Reading a Nanobody Interface on a DinI-like Protein, One Edit at a Time

The residue to notice first on this target, the DinI-like family protein from Erwinia, is a glutamate on a helix, because the nanobody studied here meets it with both a positive and a negative side chain. The target chain shown may be one domain of the full protein. Every structure and every outcome below is computed: a model's own scoring of the interface stands in for binding, and nothing was measured.

Target sequence: MLLDVTINKESGLGKEKLQAFEAELHRQVIAVFPATKISVHESIESGFEMAGFTLESDRHALTRILQTTMQTFQIPY

Starting nanobody sequence: QVQLQESGGGLVQAGGSLRLSCAVSGSISEFVEMDWYRQAPGKQRELVASLSNILVKYYADSVKGRFTITRDNAKNTVYLQMNSLKPEDTAVYYCHAGKDWSLDKDSDNHYWGQGTQVTVSS

This is the structural model for those sequences.
Amino acid sequence: MLLDVTINKESGLGKEKLQAFEAELHRQVIAVFPATKISVHESIESGFEMAGFTLESDRHALTRILQTTMQTFQIPY
Amino acid sequence: QVQLQESGGGLVQAGGSLRLSCAVSGSISEFVEMDWYRQAPGKQRELVASLSNILVKYYADSVKGRFTITRDNAKNTVYLQMNSLKPEDTAVYYCHAGKDWSLDKDSDNHYWGQGTQVTVSS
């Protein structure tokens, strides 16, 4: 199971804040979905994609975790 | 009352492309998720693609890499770009939108369009 997170380079995150976001997201996701591989990187566009989550309730839970973590780090989308 | 209207279906040869649109009569910002489903004759309706209010995407394995879901908030419209179409993509395509995260797609706060036919000839 995969979660690919692309943060817009112009979001205002510095390197330190981006690393803290990635660490927190990893901790929160692994607590619920321990086999998930998470990739966080920067690009000119933001984007989020999940793969291998065939249960709709799992996709909703993952989306909530991502949304809450982004809100905590004040990441726009 | 919220209404969804699909358009952009039609007949296309294998390898071709189509873009489906789902226009929302209300504000698209009211929805936590918008999806595309499809149903071929004699088959169950299946999820094709999902897009959440925070732009998280999911695709069925059968369409991944060929289909792209997007939305335009200013136009209150969700799109499905379908490339490299195959005869097995032939179906009626339905737009779905939910105002909550209930799994019951027929409950209150969940809305369906009437569908648009996509036919892919070999």
């Amino acid at each position: 199971m995969l979660l690919d997170v692309t943060i817009n380079k112009e979001s205002g995150l510095g390197k330190e804040k981006l690393q803290a976001f990635e660490a927190e997201l990893h901790r929160q996701v692994i607590a619920v979905f321990p086999a998930t591989k998470i990739s966080v990187h920067e690009s000119i566009e933001s984007g989020f994609e999940m793969a291998g989550f065939t249960l709709e309730s799992d996709r909703h839970a993952l989306t909530r975790i991502l949304q809450t973590t982004m809100q905590t780090f004040q990441i726009p989308y | 009352q919220v209404q969804l209207q699909e358009s952009g279906g039609g007949l296309v040869q294998a390898g071709g492309s189509l873009r489906l649109s789902c226009a929302v009569s209300g504000s698209i910002s009211e929805f936590v998720e918008m999806d595309w489903y499809r149903q071929a004759p004699g088959k169950q309706r299946e999820l094709v693609a999902s897009l959440s209010n925070i732009l998280v995407k999911y695709y069925a394995d059968s369409v991944k890499g060929r289909f792209t879901i997007t939305r335009d908030n200013a136009k209150n419209t969700v799109y499905l770009q379908m490339n490299s179409l195959k005869p097995e993509d032939t179906a009626v395509y339905y737009c779905h939108a939910g105002k909550d995260w209930s799994l019951d797609k027929d409950s209150d706060n969940h809305y369906w369009g009437q569908g648009t036919q996509v036919t892919v000839s070999s």

Residues are numbered sequentially along each chain as shown, not by an antibody numbering scheme.

That glutamate is the target's Glu56. In the starting model, the binder's Lys105, in CDR3, forms a salt bridge with it, while the binder's Glu33, in CDR1, sits close by with the same charge. Also in CDR3, the binder's Leu103 packs against the target's Glu56 and Ser57, and Trp101 lies on the target's His60 and Thr63, with a hydrogen bond from its backbone to His60.

CDR2 covers the neighboring surface. The binder's Ile54 rests on the target's Thr63, Leu66, Gln67 and Tyr77, and its Val56 on Phe48 and Met50. Lys57 pairs backbone to backbone with the target strand at Phe48 and Met50. Tyr58 packs against the target's Met50, Phe53 and Arg59, and Tyr59 against Glu49. Each mutant below is compared with the parent sequence, meaning the best design so far.

The first mutant carries Trp101Glu, in CDR3. It is predicted to bind better, so Glu101 joins the parent sequence. Trp101 had packed on the target's His60 and Thr63. Glu101 still packs on His60 and keeps the backbone hydrogen bond, gives up Thr63, and forms a salt bridge with the target's Arg64. The binder's Glu33 also gains a hydrogen bond to His60. The likely reason is charge: an acid suits a spot beside an arginine.

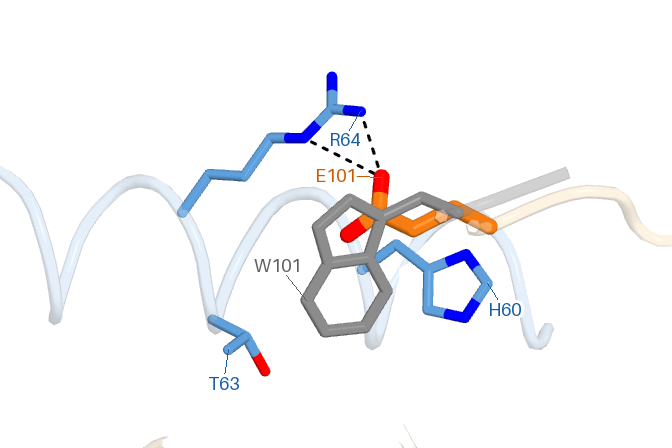
Trp101Glu near the target's His60, Thr63 and Arg64, with the old side chain in gray, the new one in orange and the target's residues in blue. Dashes in these pictures mark polar contacts in a single prediction; only those that persist from model to model count as bonds in the text.

The next mutant carries Leu103Gly, also in CDR3. It is predicted to bind worse, and the parent sequence stands. Leu103 packs on the target's Glu56, whereas Gly103 only grazes it. Glycine has no side chain to fill the space, which probably accounts for the loss.

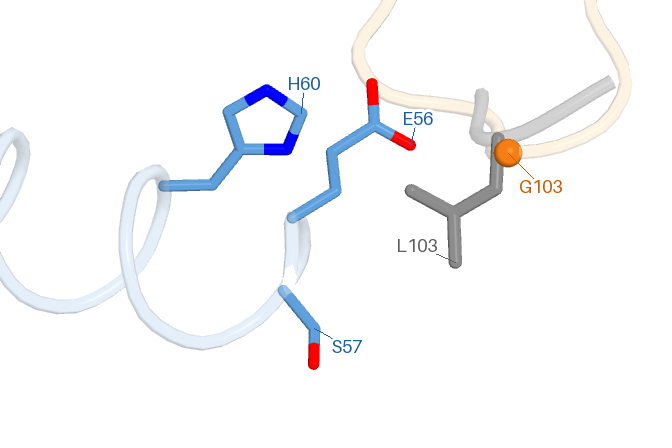
Leu103Gly near the target's Glu56, Ser57 and His60.

Two edits come together in the following mutant: Leu55Phe in CDR2 and Lys105Arg in CDR3. The pair is strongly disfavored by the calculation and is not kept. Residue 55 makes only marginal contact with the target's Phe48 before and after, and Arg105 keeps the salt bridge to Glu56 that Lys105 made. The contacts do not explain so large a drop, and the two edits cannot be separated.

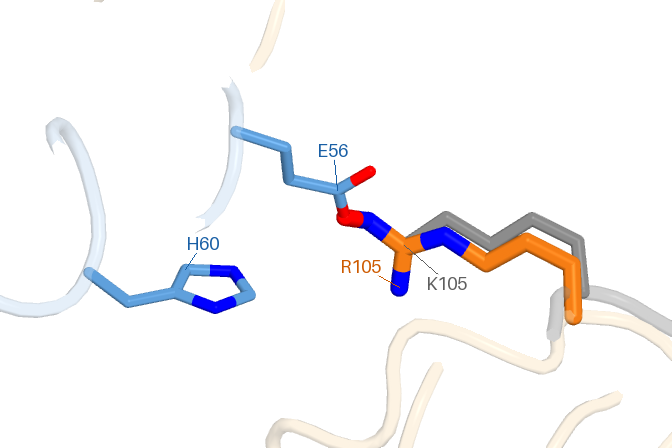
Lys105Arg near the target's Glu56 and His60.

Another mutant combines Ile54Ala in CDR2 with Glu101Pro in CDR3. Its predicted affinity is far lower, so the parent sequence is unchanged. In the parent, Ile54 packs on the target's Thr63, Gln67 and Tyr77, and Glu101 holds Arg64 and His60. The model cannot place this mutant with confidence, so its new contacts can't be read. Alanine is smaller than isoleucine and proline has no charge, so either edit could contribute.

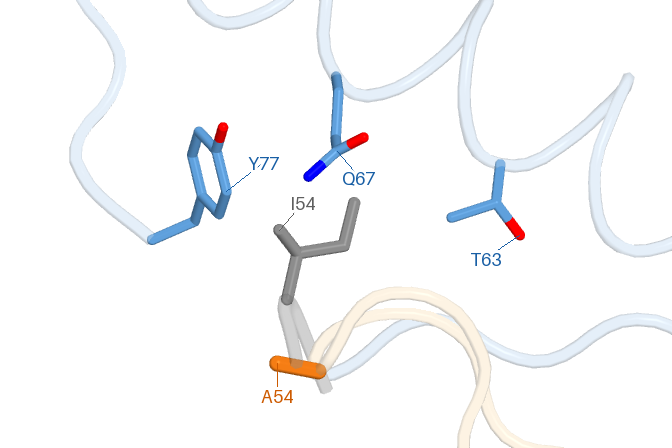
Ile54Ala near the target's Thr63, Gln67 and Tyr77.

Next come Leu55Met and Tyr58Arg, both in CDR2. Together they are predicted to be severely damaging, and neither is carried forward. Leu55 hardly reaches the target, but Tyr58 packs on the target's Met50, Phe53 and Arg59. The docked position is again uncertain. One plausible contributor is Arg58, which would bring a positive charge toward the target's own Arg59, though the pair leaves this unproven.

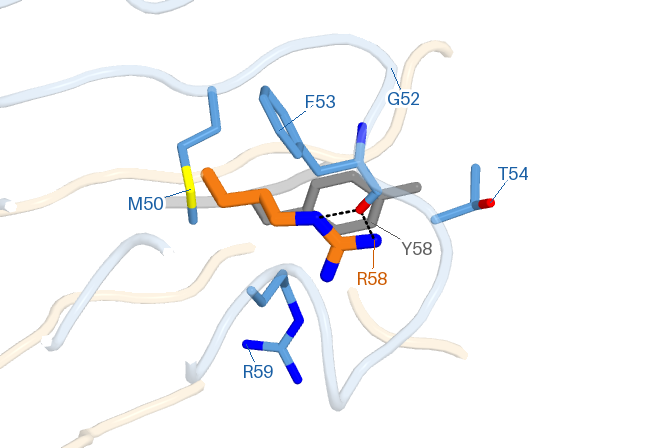
Tyr58Arg near the target's Met50, Gly52, Phe53, Thr54 and Arg59.

The mutant after that pairs Ile54Leu in CDR2 with Ser102Gly in CDR3. It is predicted to bind far worse, and the parent sequence stays. Leu54 still packs on the target's Gln67 and Tyr77 but loses Thr63. Ser102 had no steady contact with the target, and Gly102 merely brushes Glu56. The change of side-chain shape at 54 may matter, but that small difference seems too little to explain the size of the drop, and the edits were not tested apart.

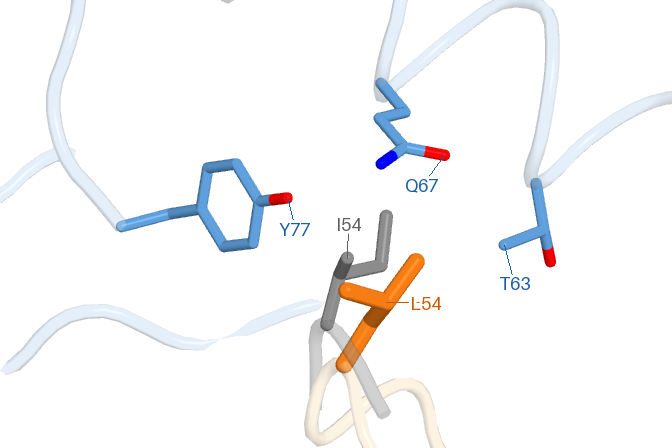
Ile54Leu near the target's Thr63, Gln67 and Tyr77.

A single edit follows, Tyr59Glu in CDR2. The calculation disfavors it heavily, and Tyr59 is retained. In the parent sequence this tyrosine packs on the target's Glu49. The mutant has no reliable docked position. The edit removes an aromatic ring and would set an acid near an acid, and either could hurt.

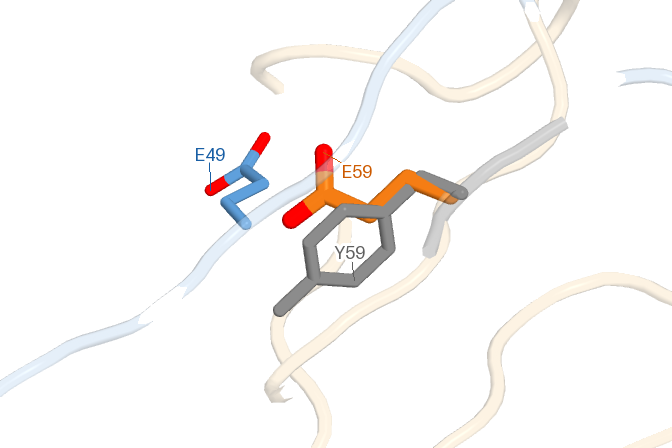
Tyr59Glu, laid onto the parent's pose, near the target's Glu49.

Glu30Ser in CDR1 and Glu101Trp in CDR3 are tried together. This mutant is predicted to bind worse, and Glu101 remains in the parent sequence. Trp101 regains its packing on the target's His60 and Thr63, but the salt bridge with Arg64 goes, as does the hydrogen bond between the binder's Glu33 and His60. Residue 30 has no steady contact in either form. The lost charge pairing is a reasonable explanation, in line with the first mutant, though Glu30Ser was not tested alone.

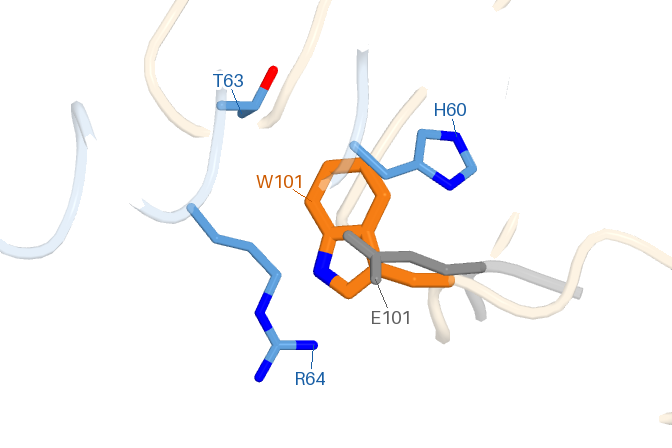
Glu101Trp near the target's His60, Thr63 and Arg64.

Two neighbors in CDR2 change next: Lys57Pro and Tyr58Gln. The predicted affinity is much lower, and the parent sequence holds. Lys57 pairs with the target strand through its backbone, at Phe48 and Met50, while Tyr58 packs on Met50, Phe53 and Arg59. No trustworthy pose emerges for the mutant. Proline lacks the backbone N-H that such pairing commonly uses, so it is a likely contributor, but Gln58 changes at the same time.

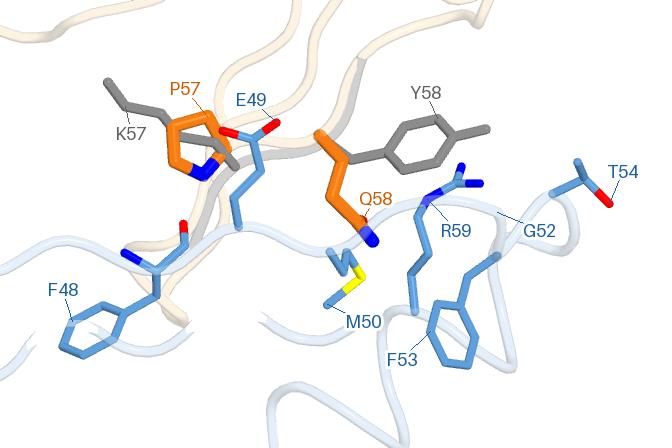
Lys57Pro and Tyr58Gln, laid onto the parent's pose, near the target's Phe48, Glu49, Met50, Gly52, Phe53, Thr54 and Arg59.

Tyr58Gln is then made alone. It is predicted to bind worse, though not by the wide margin seen with Pro57 beside it, and Tyr58 stays. Gln58 still packs on the target's Met50 and Arg59, and its side chain hydrogen-bonds to the backbone of Phe53. Elsewhere, the binder's Glu33 and Ser50 gain polar contacts with Arg59, and Ile54 gains Leu66. These additions do not rescue the mutant, perhaps because the aromatic packing on Phe53 is gone.

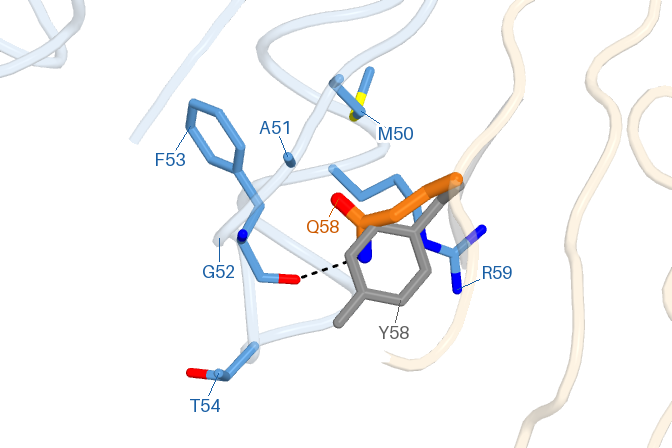
Tyr58Gln near the target's Met50, Ala51, Gly52, Phe53, Thr54 and Arg59.

Position 59 is revisited with Tyr59Arg. This is predicted to be highly damaging, so the tyrosine remains. Arg59 does form a salt bridge with the target's Glu49, where Tyr59 had packed. Since both an acid and a base fail here in the predictions, charge alone cannot be the explanation. Loss of the aromatic ring fits both results.

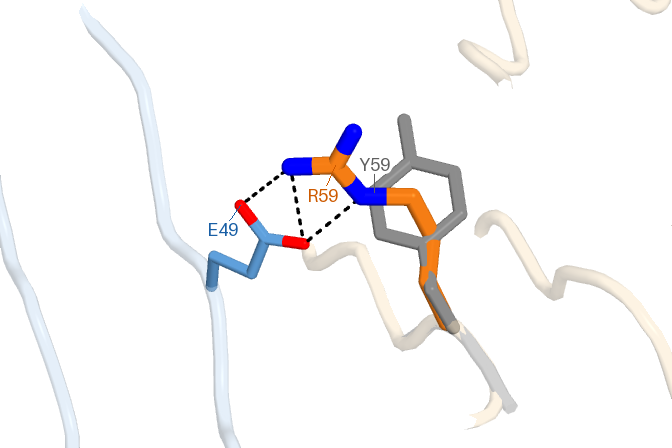
Tyr59Arg near the target's Glu49.

At position 103 in CDR3, the edit is now Leu103Trp. The mutant is predicted to bind far worse, and Leu103 is kept. The larger side chain ends up making less contact, only skimming the target's Glu56 where leucine packed. Tryptophan is probably too bulky for this spot.

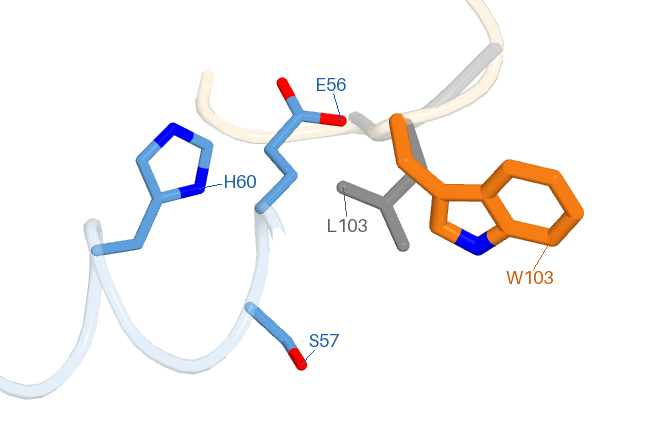
Leu103Trp near the target's Glu56, Ser57 and His60.

Glu101Tyr comes next, a single edit in CDR3. It is disfavored by the calculation, and the acid stays in the parent sequence. Tyr101 packs on the target's His60 and adds a backbone hydrogen bond to it, but the salt bridge with Arg64 is lost. An aromatic ring carries no charge to replace that pairing, which likely explains the result.

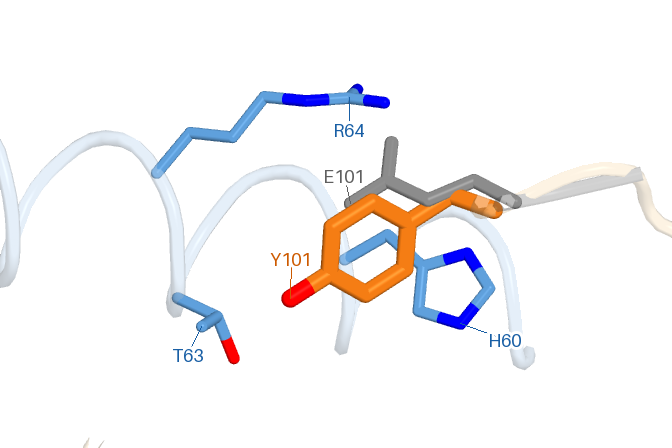
Glu101Tyr near the target's His60, Thr63 and Arg64.

The following mutant joins Glu33Asp in CDR1 with Gly98Ser at the start of CDR3. The pair is predicted to be advantageous, and both edits enter the parent sequence. Asp33 keeps the hydrogen bond to the target's His60 and still sits near Glu56 with the same charge. Residue 98 has no steady target contact in either form. The binder's Ile54 regains its packing on Leu66, but the contacts otherwise say little about the gain, and credit cannot be divided between the edits.

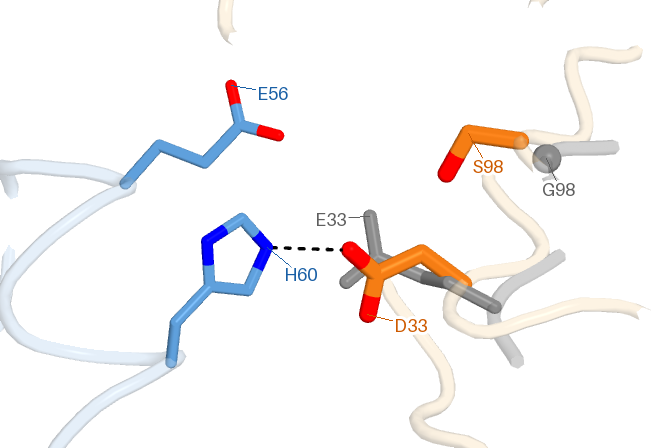
Glu33Asp and Gly98Ser, with the target's Glu56 and His60.

Tyr58Leu in CDR2 and Glu101Tyr in CDR3 are now combined. The mutant is predicted to bind far worse, and neither edit is retained. The parent's Tyr58 packs on the target's Met50, Phe53 and Arg59, and its Glu101 pairs with Arg64. The model is unsure how the mutant docks. Leucine keeps some greasy character but has no aromatic ring, and Tyr101 has no charge, so both may contribute.

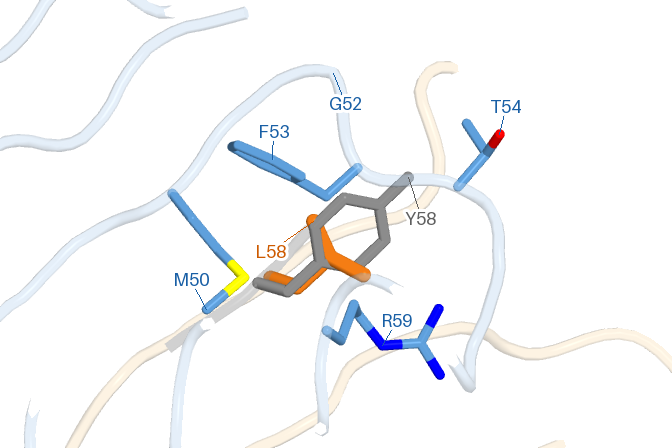
Tyr58Leu near the target's Met50, Gly52, Phe53, Thr54 and Arg59.

Val56Pro, in the middle of CDR2, is tested by itself. Predicted affinity is far lower, and Val56 stays. In the parent it packs on the target's Phe48 and Met50, while the mutant yields no dependable pose. Proline's rigid backbone probably suits this stretch poorly, right beside the residue that pairs with the target strand.

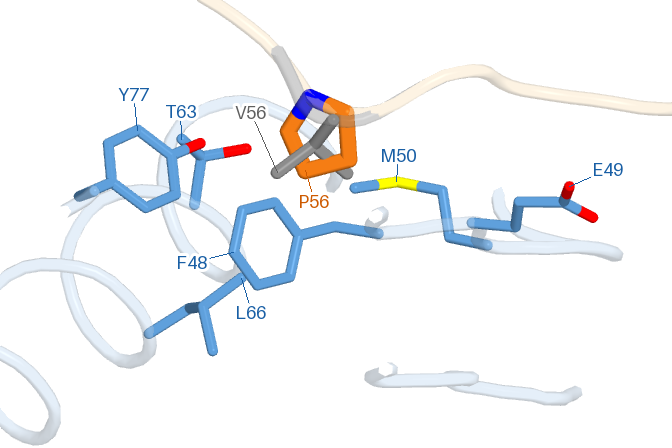
Val56Pro near the target's Phe48, Glu49, Met50, Thr63, Leu66 and Tyr77.

Leu103Asp returns to CDR3. It is strongly disfavored by the calculation, so leucine holds its place. Asp103 sits near the target's Glu56 with the same charge, replacing leucine's packing. The binder's Glu101 gains a backbone hydrogen bond to His60, while Ile54 loses Leu66. Repulsion between the two acids is the simplest explanation.

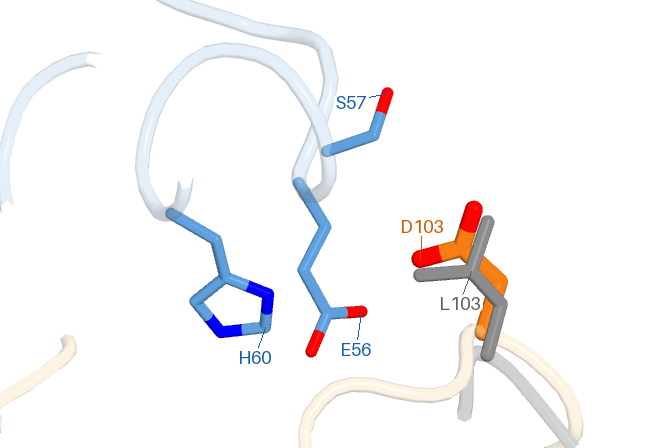
Leu103Asp near the target's Glu56, Ser57 and His60.

The next edit is Leu55Gly, in CDR2. It is predicted to bind better, and Gly55 becomes part of the parent sequence. Both Leu55 and Gly55 make only slight contact with the target's Phe48, so the contacts do not show where the gain comes from. They do suggest that little is lost when this greasy side chain is removed.

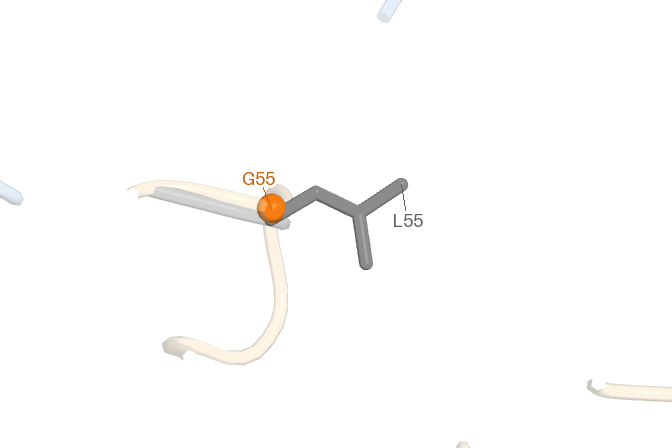
Leu55Gly, with no target residue close enough to be drawn.

Val56Ala in CDR2 is paired with Glu101Tyr in CDR3. The mutant is predicted to bind far worse, and the parent sequence is unchanged. Ala56 keeps the target's Met50 but loses Phe48, and Tyr101 keeps His60 but loses the salt bridge with Arg64. New contacts from the binder's Tyr58 to Thr54 and from its Lys64 to Glu49 do not compensate. Alanine's smaller size and the missing charge may both matter, but the pair does not separate them.

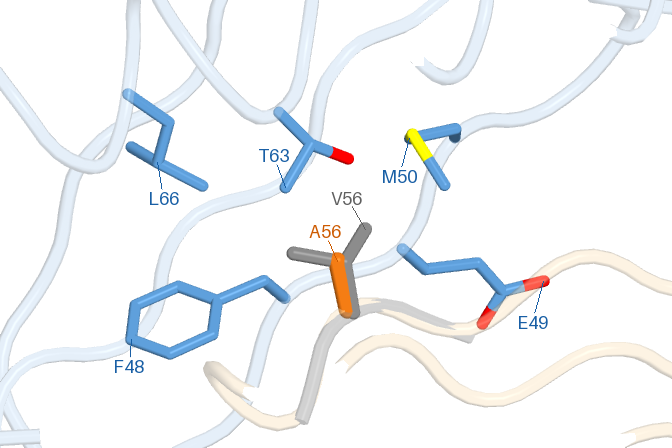
Val56Ala near the target's Phe48, Glu49, Met50, Thr63 and Leu66.

The best design is therefore the parent sequence with Glu33Asp, Leu55Gly, Gly98Ser and Trp101Glu. It is predicted to bind far better than the starting nanobody, and the model is confident in its interface.

Final nanobody sequence: QVQLQESGGGLVQAGGSLRLSCAVSGSISEFVDMDWYRQAPGKQRELVASLSNIGVKYYADSVKGRFTITRDNAKNTVYLQMNSLKPEDTAVYYCHASKDESLDKDSDNHYWGQGTQVTVSS

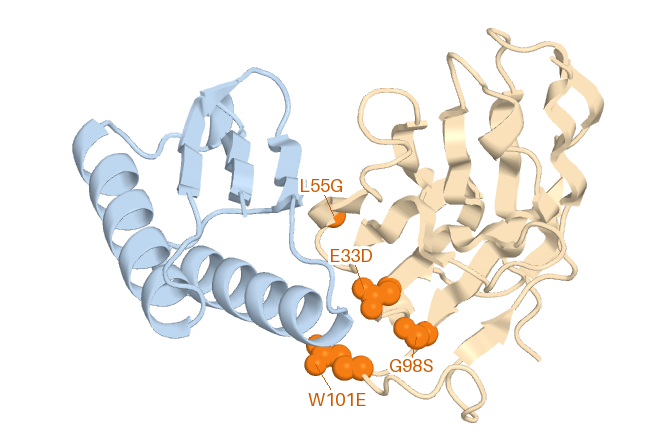
The whole final complex, with the target in pale blue, the binder in pale orange and the side chains that differ from the start as orange spheres.

What does this target want from a binder? The predictions favor an acid at binder position 101, facing the target's Arg64 and His60. Tyrosine alone scores worse there, and tryptophan does too, whether in the starting design or brought back alongside Glu30Ser. At 103 they favor leucine against Glu56: glycine is too small, tryptophan makes poorer contact, and aspartate adds a like charge.

In CDR2, tyrosine is favored at 59, where neither an acid nor a base replaces it, and at 58, where glutamine alone is worse and arginine and leucine fail only in combinations. Valine suits 56: proline alone is highly damaging, while alanine was tried only in a pair. Position 57 contributes through its backbone, so proline looks risky, though it was never isolated. Isoleucine at 54 covers the target's Thr63, Leu66, Gln67 and Tyr77, and its replacements failed only alongside other edits.

Some lessons are looser. Glycine is favored at 55, where bulk gains no real contact. Asp33 and Ser98 help as a pair, for reasons the contacts do not settle. Lys105 pairs well with Glu56, and arginine there was tested only beside Phe55. Overall, the predictions favor matching charge at Arg64, keeping the CDR2 tyrosines, and avoiding proline in the strand-pairing stretch and added acids beside Glu56.